The target is a TetR family transcriptional regulator from Micrococcales: MTESPLPETETTGERRQSKEERRAAYLGAAARLFASHGYRGVSIEDLGAACGVSGPAVYRHFANKQAVLADLLLGVSRSLLDGGTLVASDGPAPDVVLQRLVAFQADFALSNADVIRVQDRDLGNLDDSSAGEVRRLQRDYIAVWTAQLQRLHPEESSDGARQRAQAVFGLLNSTPHSNTKEDAATQRSRLVAMAWAALSAPVR

The starting binder is a nanobody: QLQLVESGGGLVQAGGSMRLSCAASRNIEFFEMGWHRQAPGKQRELVAKILGTSTDYADSVKGRFTISRDNTKNTVYLQMNSLKVEDTAVYYCAAKFLRFPLEYWGQGTQVTVSS

The two are predicted to dock like this:
Amino acid sequence: MTESPLPETETTGERRQSKEERRAAYLGAAARLFASHGYRGVSIEDLGAACGVSGPAVYRHFANKQAVLADLLLGVSRSLLDGGTLVASDGPAPDVVLQRLVAFQADFALSNADVIRVQDRDLGNLDDSSAGEVRRLQRDYIAVWTAQLQRLHPEESSDGARQRAQAVFGLLNSTPHSNTKEDAATQRSRLVAMAWAALSAPVR
Amino acid sequence: QLQLVESGGGLVQAGGSMRLSCAASRNIEFFEMGWHRQAPGKQRELVAKILGTSTDYADSVKGRFTISRDNTKNTVYLQMNSLKVEDTAVYYCAAKFLRFPLEYWGQGTQVTVSS
Repeated sequence: MTESPLPETETTGERRQSKEERRAAYLGAAARLFASHGYRGVSIEDLGAACGVSGPAVYRHFANKQAVLADLLLGVSRSLLDGGTLVASDGPAPDVVLQRLVAFQADFALSNADVIRVQDRDLGNLDDSSAGEVRRLQRDYIAVWTAQLQRLHPEESSDGARQRAQAVFGLLNSTPHSNTKEDAATQRSRLVAMAWAALSAPVR
Repeated sequence: QLQLVESGGGLVQAGGSMRLSCAASRNIEFFEMGWHRQAPGKQRELVAKILGTSTDYADSVKGRFTISRDNTKNTVYLQMNSLKVEDTAVYYCAAKFLRFPLEYWGQGTQVTVSS
């Protein structure tokens, strides 16, 4: 004789946390799969399989594959803007603030290379509304850095500061292409040191 | 990617204390770190989380458990006091870069509280 299991009786807060954890698992798998196979090369069914569930289970959380990509890229862009803004608000001098921003971005890039690869290749797969919002959030995040750069190099133009910040992001976001056998601490130290050298270089 | 390894689990008598550790493979300063647990036949539940110096606890463990972190050692701790049989579970370390939706999980460590 087989009995059906009863539904969970946990509080709404615990049920909500479990749903958020499931969404996070799907987004983690999506980042890996999109990075490895490209956005167009991954199905909702592939995503389900990576998480040990069916396609219908994934559809309970996301309307379609575009919604998965949008949630991933909007989520990372908001997180970097919020975190960068917090880091920048707590520093007295621009060199200290910029060194903390370098550490912040380096630690993100070293832990989330798959997300960076997806961001670089697959932004064009978003609908116009989502892509526009991602680009706006990215511009606002860069502006946090350029504000500090103009304090550090008051003689540098706004465009010069923006270009310097963008070049440093290119350096820090190189992690998807890294094939180093260095230990984690050495890899981080090298990346941070190079980024700081680029930020502190004299204006020409 | 970020790797998390839990340690410190095992068998403990009710009323006893135990300290769990979670070693991270990279710097955790900008991560929200957390402990979750899954008892047999139950859903995984949040136990405690820490972001910077800000902490939050499940009601069932408030006053008994303390989460802490040492960023210089890339390690997060869960000090568990006044343990109860219902605290028996696999305990998982989790990490999330700030408010980023992706989470990293350890393999878990068994905690068994005997009466």

The site is largely helical. The nanobody's CDR1 loop sets Phe30 against target Val87, Ala103, Phe104 and Asp107, while its CDR3 loop stretches from target Phe104 and Phe108, across Val76 and Ser79, to Leu27 and Gly28. Numbering is sequential along each chain and follows no antibody scheme.

Every structure and every verdict on binding here comes from prediction, and none has been measured. Each step makes one or more mutations in the baseline, the best nanobody design so far.

What happens when Phe30 is changed to Met? Predicted binding is greatly reduced, and the baseline stays. The ring of Phe30 lies against target Val87, Ala103, Phe104 and Asp107, whereas the methionine variant cannot be placed on the target with confidence. A flexible chain may be a poor substitute for a flat ring on this mostly nonpolar patch.

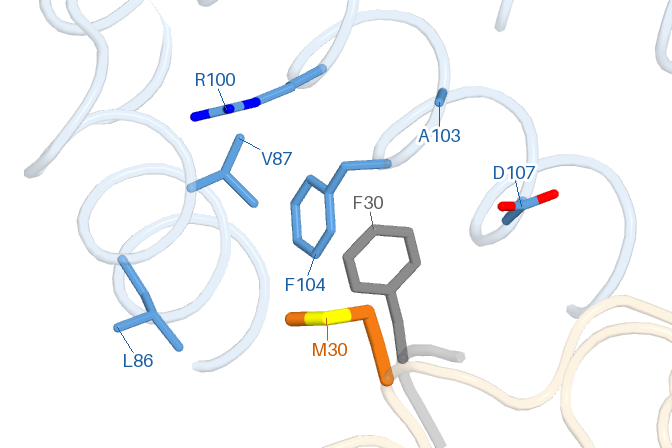
Phe30 to Met near target Val87, Ala103 and Phe104, with the old side chain gray, the new one orange and target residues blue. Dashes in these pictures mark polar contacts in a single prediction; a bond that most other predictions lack is treated as absent in the text.

How do Phe97 to Trp and Tyr104 to His fare together? The pair ranks worse and is dropped. Tryptophan keeps the phenylalanine's contacts with target Phe104, Asp107 and Phe108. Histidine, however, only grazes target Ser111 and Asn112, where tyrosine makes hydrogen bonds. Losing those bonds is a plausible cost, although the step cannot separate the two mutations.

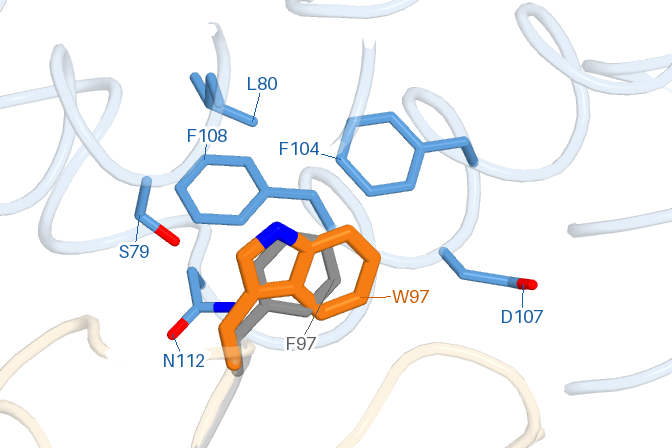
Phe97 to Trp beside target Phe104, Asp107 and Phe108.

What does Leu102 to Ile do? It improves predicted binding, and Ile102 enters the baseline. Both isomers rest on target Leu27 and Gly28, and binder Pro101 loses its contact with target Gly75. Branching closer to the backbone may suit the loop's shape, but the contacts do not explain the gain.

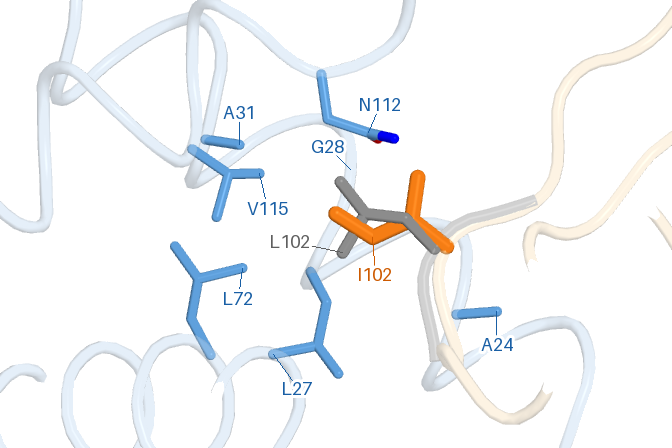
Leu102 to Ile beside target Leu27, Gly28 and Leu72.

What comes of pairing Arg26 to Tyr with Phe97 to Tyr? The design scores far below the baseline, so neither is kept. In this baseline, binder Arg26 hydrogen-bonds to target Gln187 and the backbone of Leu110. Tyr26 lies against target Leu110, Ser111 and Ala184 without those bonds, and Tyr97 keeps target Phe104 and Phe108 but loses Asp107. Either mutation could be responsible, and a new backbone hydrogen bond between binder Leu2 and target Ser111 evidently does not compensate.

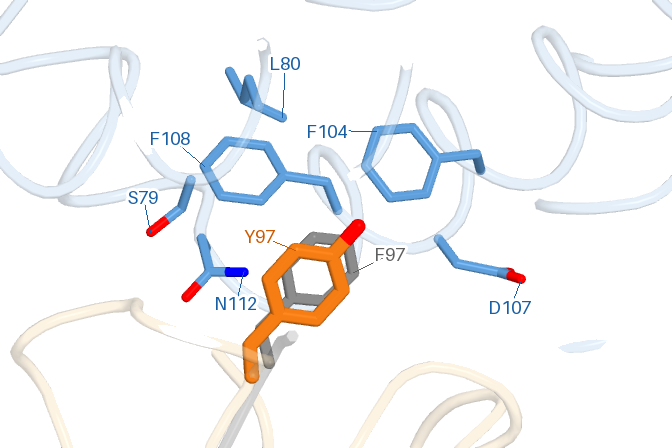
Phe97 to Tyr among target Phe104, Asp107 and Phe108.

How does the design respond to Leu98 to Gln? It ranks better and becomes the baseline. Leucine contributes a backbone hydrogen bond to target Ser79, while glutamine instead lies against target Gly83 and Phe104. Salt bridges also appear from binder Glu29 to target Arg100 and from binder Arg44 to target Glu21, so the benefit may come partly from small adjustments across the interface.

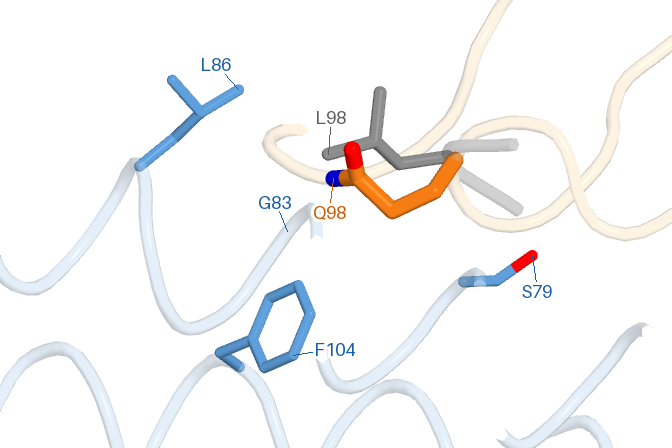
Leu98 to Gln near target Ser79, Gly83 and Phe104.

What is the effect of Phe97 to Ile? It is predicted to be strongly deleterious, and Phe97 stays. The ring spans target Phe104, Asp107 and Phe108, but isoleucine reaches only Phe108. Neighbouring binder Gln98 also loses touch with target Phe104. A shorter, branched side chain seems unable to bridge the target's two aromatic rings.

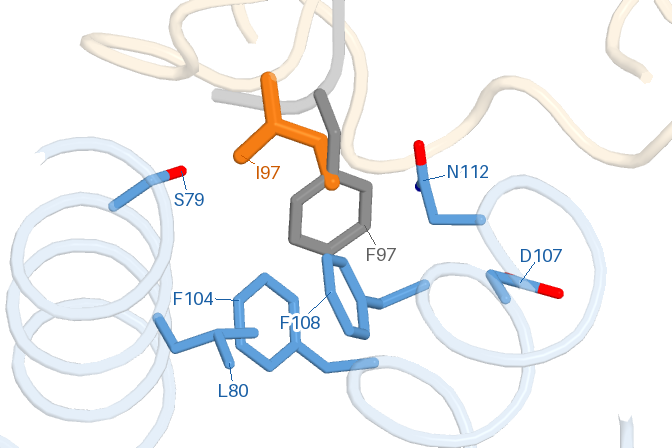
Phe97 to Ile with target Phe104, Asp107 and Phe108.

Where does Phe30 to Ile rank? Far worse than the baseline, which is retained. Phenylalanine here touches target Val87, Arg100, Ala103 and Phe104, and with isoleucine no reliable arrangement of the complex emerges. As with methionine, being hydrophobic appears insufficient without the ring's size and shape.

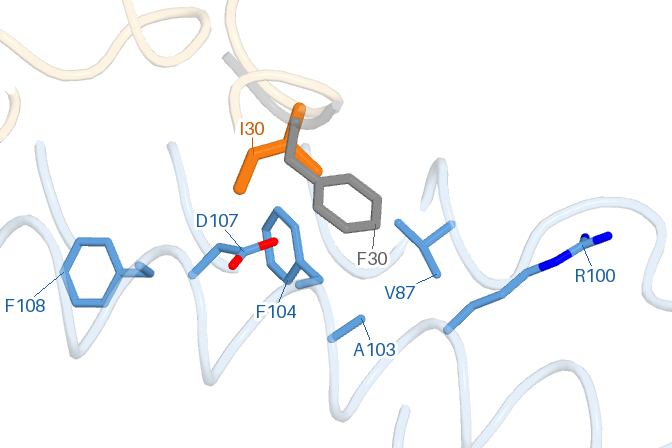
Phe30 to Ile near target Val87, Arg100, Ala103 and Phe104.

What follows from Phe100 to Leu? Predicted binding is essentially unchanged, and the baseline keeps Phe100. The ring contacts target Leu72, Gly75, Val76 and Val115, with a backbone hydrogen bond to Ser79. Leucine settles against target Val76, Ser79 and Phe108, while binder Tyr104 loses its hydrogen bond to target Asn112. This part of the site seems able to accommodate different nonpolar shapes.

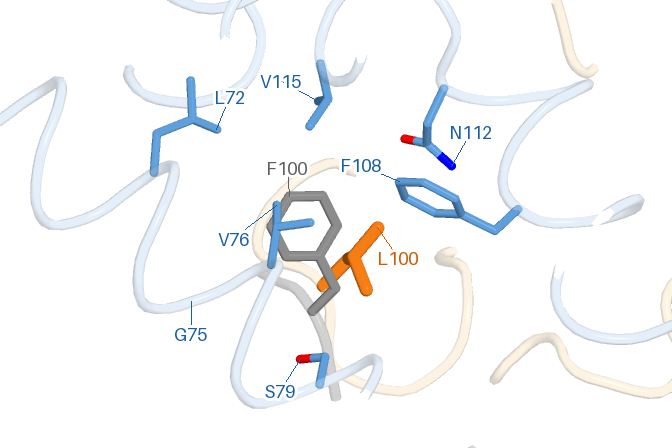
Phe100 to Leu among target Leu72, Val76, Ser79 and Phe108.

How does Phe97 to Tyr fare alone? It scores below the baseline and is set aside. Tyrosine preserves the contacts with target Phe104, Asp107 and Phe108 and adds a hydrogen bond to the Phe104 backbone, but binder Phe30 loses target Val87. Burying a hydroxyl means stripping away its water, which may cost more here than the new bond returns.

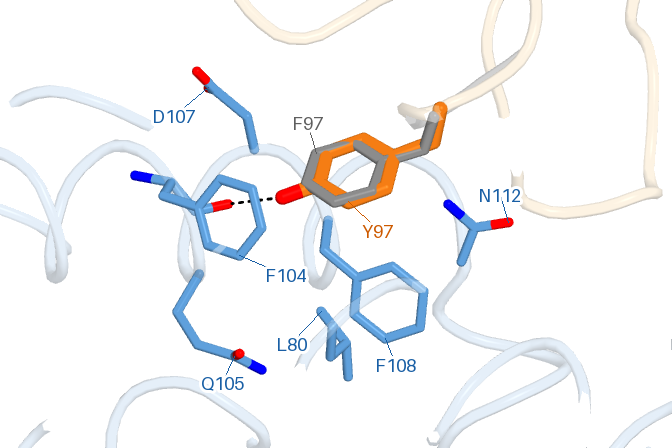
Phe97 to Tyr beside target Phe104, Gln105, Asp107 and Phe108.

What about Gln98 to Arg? The mutation is predicted to be neutral, so Gln98 remains. Arginine exchanges glutamine's contacts with target Gly83 and Phe104 for one with Leu86 and a backbone hydrogen bond to Ser79. Binder Arg99 gains a salt bridge to target Asp82, while binder Phe100 loses its backbone bond to target Ser79. The gains and losses may roughly cancel.

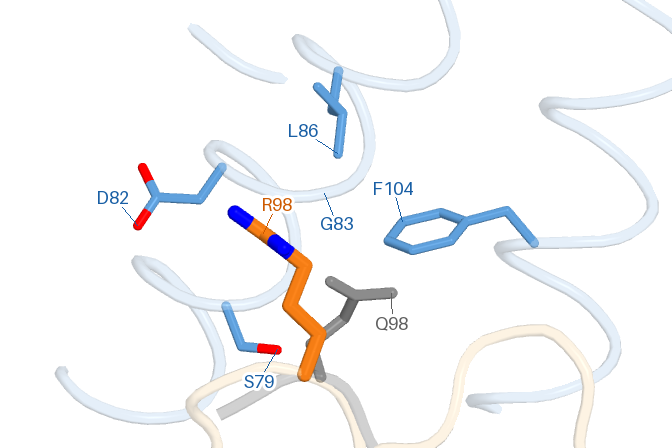
Gln98 to Arg near target Ser79, Asp82, Gly83 and Leu86.

How does Ile102 to Trp compare with the baseline? It ranks worse and is not carried forward. Isoleucine touches target Leu27, Gly28 and Leu72, and tryptophan adds Ala24, Ala31, Val76 and Val115. Elsewhere, though, binder Phe30 loses target Val87, binder Phe100 loses target Leu72, and the salt bridge from binder Arg44 to target Glu21 disappears. The bulky ring may win its local contacts at the expense of the wider fit.

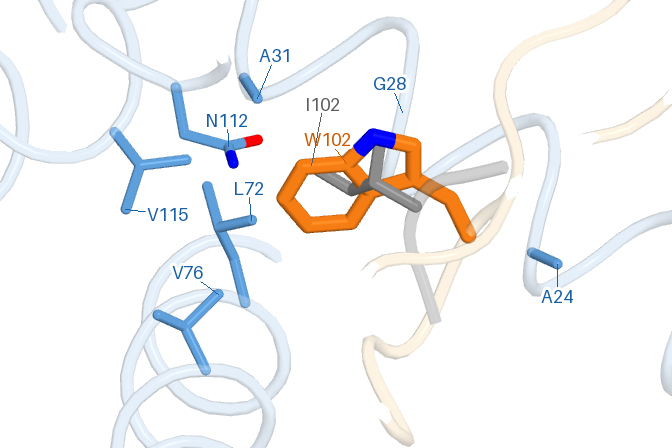
Ile102 to Trp among target Ala24, Gly28, Ala31 and Leu72.

What does Phe30 to Leu bring? A large reduction in predicted binding, leaving the baseline as it is. Phenylalanine's seat on target Val87, Arg100, Ala103 and Phe104 gives way to a complex too uncertain to interpret. Leucine branches at the same carbon as phenylalanine but is smaller and not flat, which again suggests that the ring matters.

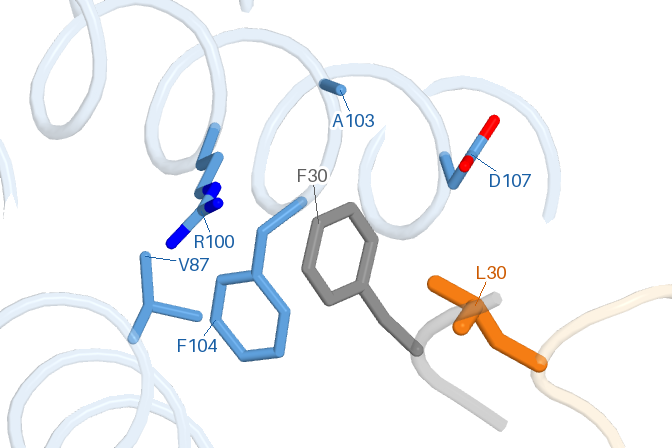
Phe30 to Leu beside target Val87, Ala103 and Phe104.

How does Arg26 to Ser turn out? It scores below the baseline, and arginine is retained. The long arginine side chain lies along target Leu110 and Ala184, whereas serine only brushes Ala184. Binder Phe30 also loses target Arg100. Serine is probably too short to cover this edge of the site.

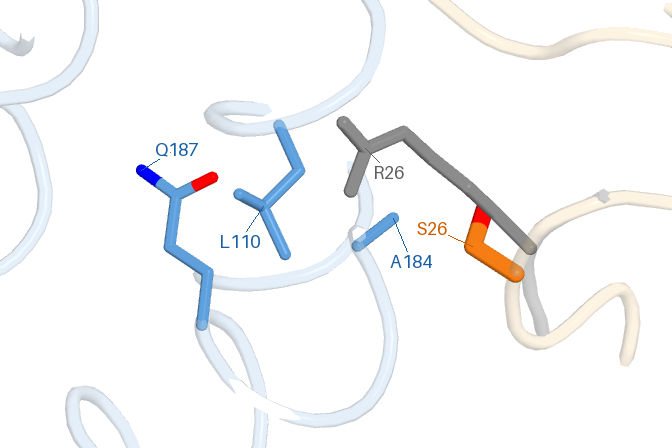
Arg26 to Ser near target Leu110, Ala184 and Gln187.

What happens when Phe30 to Ile is combined with Arg99 to Thr? The combination ranks far worse and is discarded. In the baseline, Phe30 sits on the patch around target Val87 and Phe104, while Arg99 hardly reaches target Ser79. The variant has no trustworthy placement. Since Ile30 alone has the same effect, the step shows little about Thr99 except that it offers no rescue.

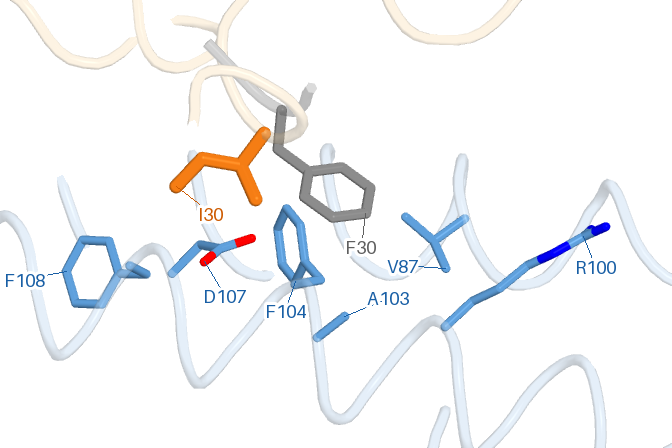
Phe30 to Ile with target Val87, Ala103, Phe104 and Asp107.

What results from Phe31 to Asn together with Phe100 to Met? The pair is predicted to be beneficial, and both join the baseline. Binder Phe31 touches target Ser111, whereas Asn31 has no consistent partner. Met100 keeps target Val76 and the backbone hydrogen bond to Ser79, trading Leu72, Gly75 and Val115 for Phe108 and Asn112. Binder Phe97 gains target Leu80, and binder Pro101 gains target Gly75 and Val76. Flexible methionine may let CDR3 settle more closely, but neither mutation can be credited alone.

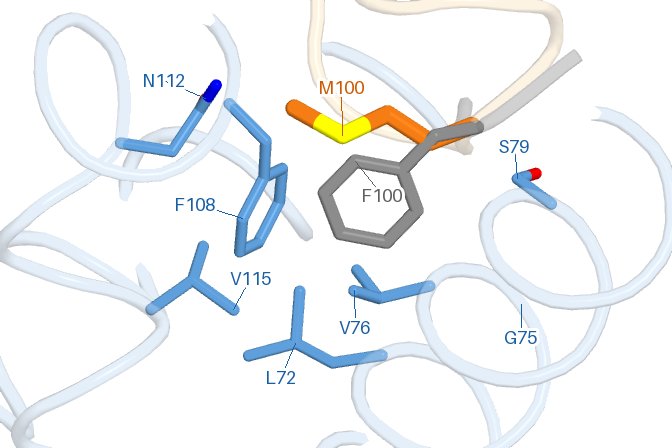
Phe100 to Met among target Val76, Ser79, Phe108 and Asn112.

How does Pro101 to Phe affect the design? Predicted binding is reduced, so proline stays. Proline rests on target Leu27, Gly75 and Val76. Phenylalanine reaches target Ala24, Leu27, Leu72 and Val76, and the nanobody shifts position. Binder Arg26 gains a salt bridge to target Asp107 but loses its hydrogen bond to Gln187, and binder Gln1 loses its bond to target Asp114. Compact, rigid proline may help hold the loop in a better position.

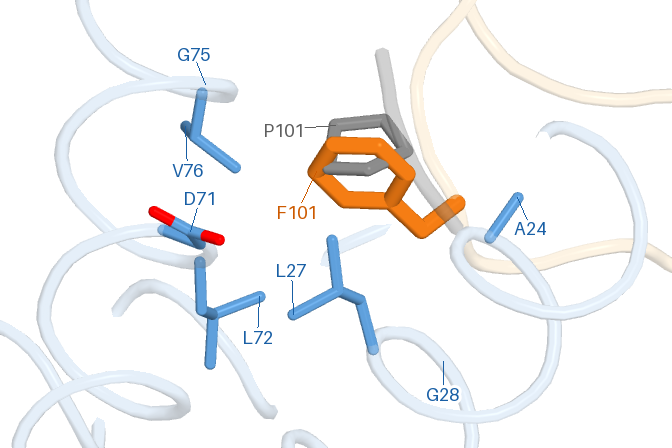
Pro101 to Phe near target Ala24, Leu27, Leu72 and Val76.

What is the outcome of Arg26 to Ile? The variant scores far below the baseline and is not kept. Arginine lies against target Leu110 and hydrogen-bonds to Gln187, while isoleucine merely skims Leu110, Ser111 and Ala184. CDR3 loses contacts too, including that of binder Phe97 with target Leu80. As with serine, the loss of arginine's reach and polar tip is a likely cause.

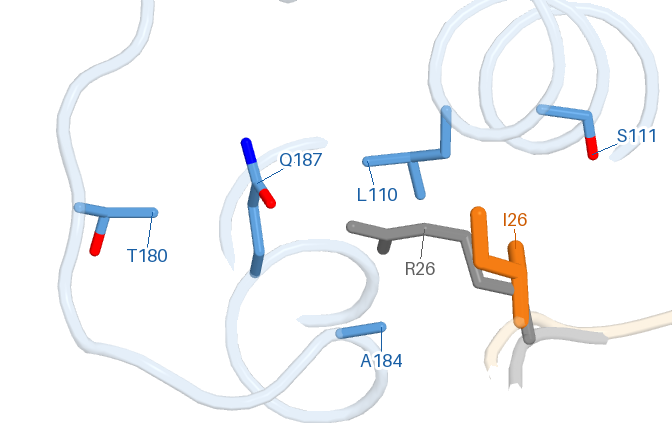
Arg26 to Ile beside target Leu110, Ala184 and Gln187.

The best design overall carries Phe31 to Asn, Leu98 to Gln, Phe100 to Met and Leu102 to Ile. It ranks far better than the starting nanobody, and its interface is predicted with confidence.

Its sequence is: QLQLVESGGGLVQAGGSMRLSCAASRNIEFNEMGWHRQAPGKQRELVAKILGTSTDYADSVKGRFTISRDNTKNTVYLQMNSLKVEDTAVYYCAAKFQRMPIEYWGQGTQVTVSS

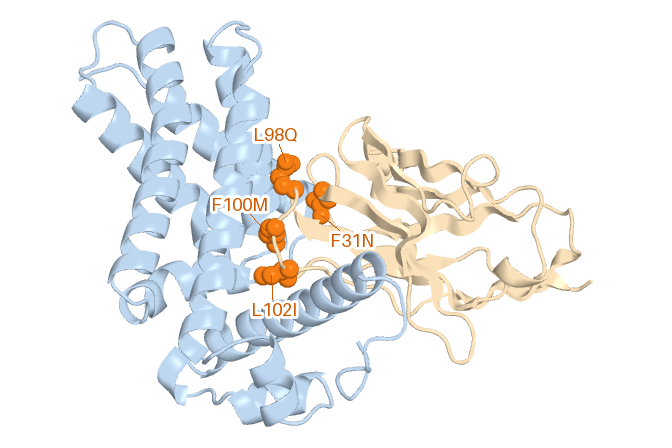
The whole final complex, with the target pale blue, the binder pale orange and side chains that differ from the start shown as orange spheres.

Against this target, the predictions favor phenylalanines at binder positions 30 and 97, packed around target Phe104 and its neighbours. Met, Ile and Leu at 30 all leave the complex uncertain. At 97, Ile covers less of the target, and even the added hydroxyl of Tyr ranks worse. At the edge, they favor the long, polar Arg26 over Ser or Ile. Binder Tyr104, hydrogen-bonded to target Ser111 and Asn112, also looks worth keeping, though it is changed only as part of a pair.

Elsewhere in CDR3, the predictions favor Gln or Arg over Leu at 98 and accept several nonpolar side chains at 100, where Met ranks best in company with Asn31. They prefer compact Pro101 and Ile102 facing the target helices that carry Leu27 and Leu72. Large aromatic rings at those two positions are best avoided, since they touch more of the target yet reduce predicted binding.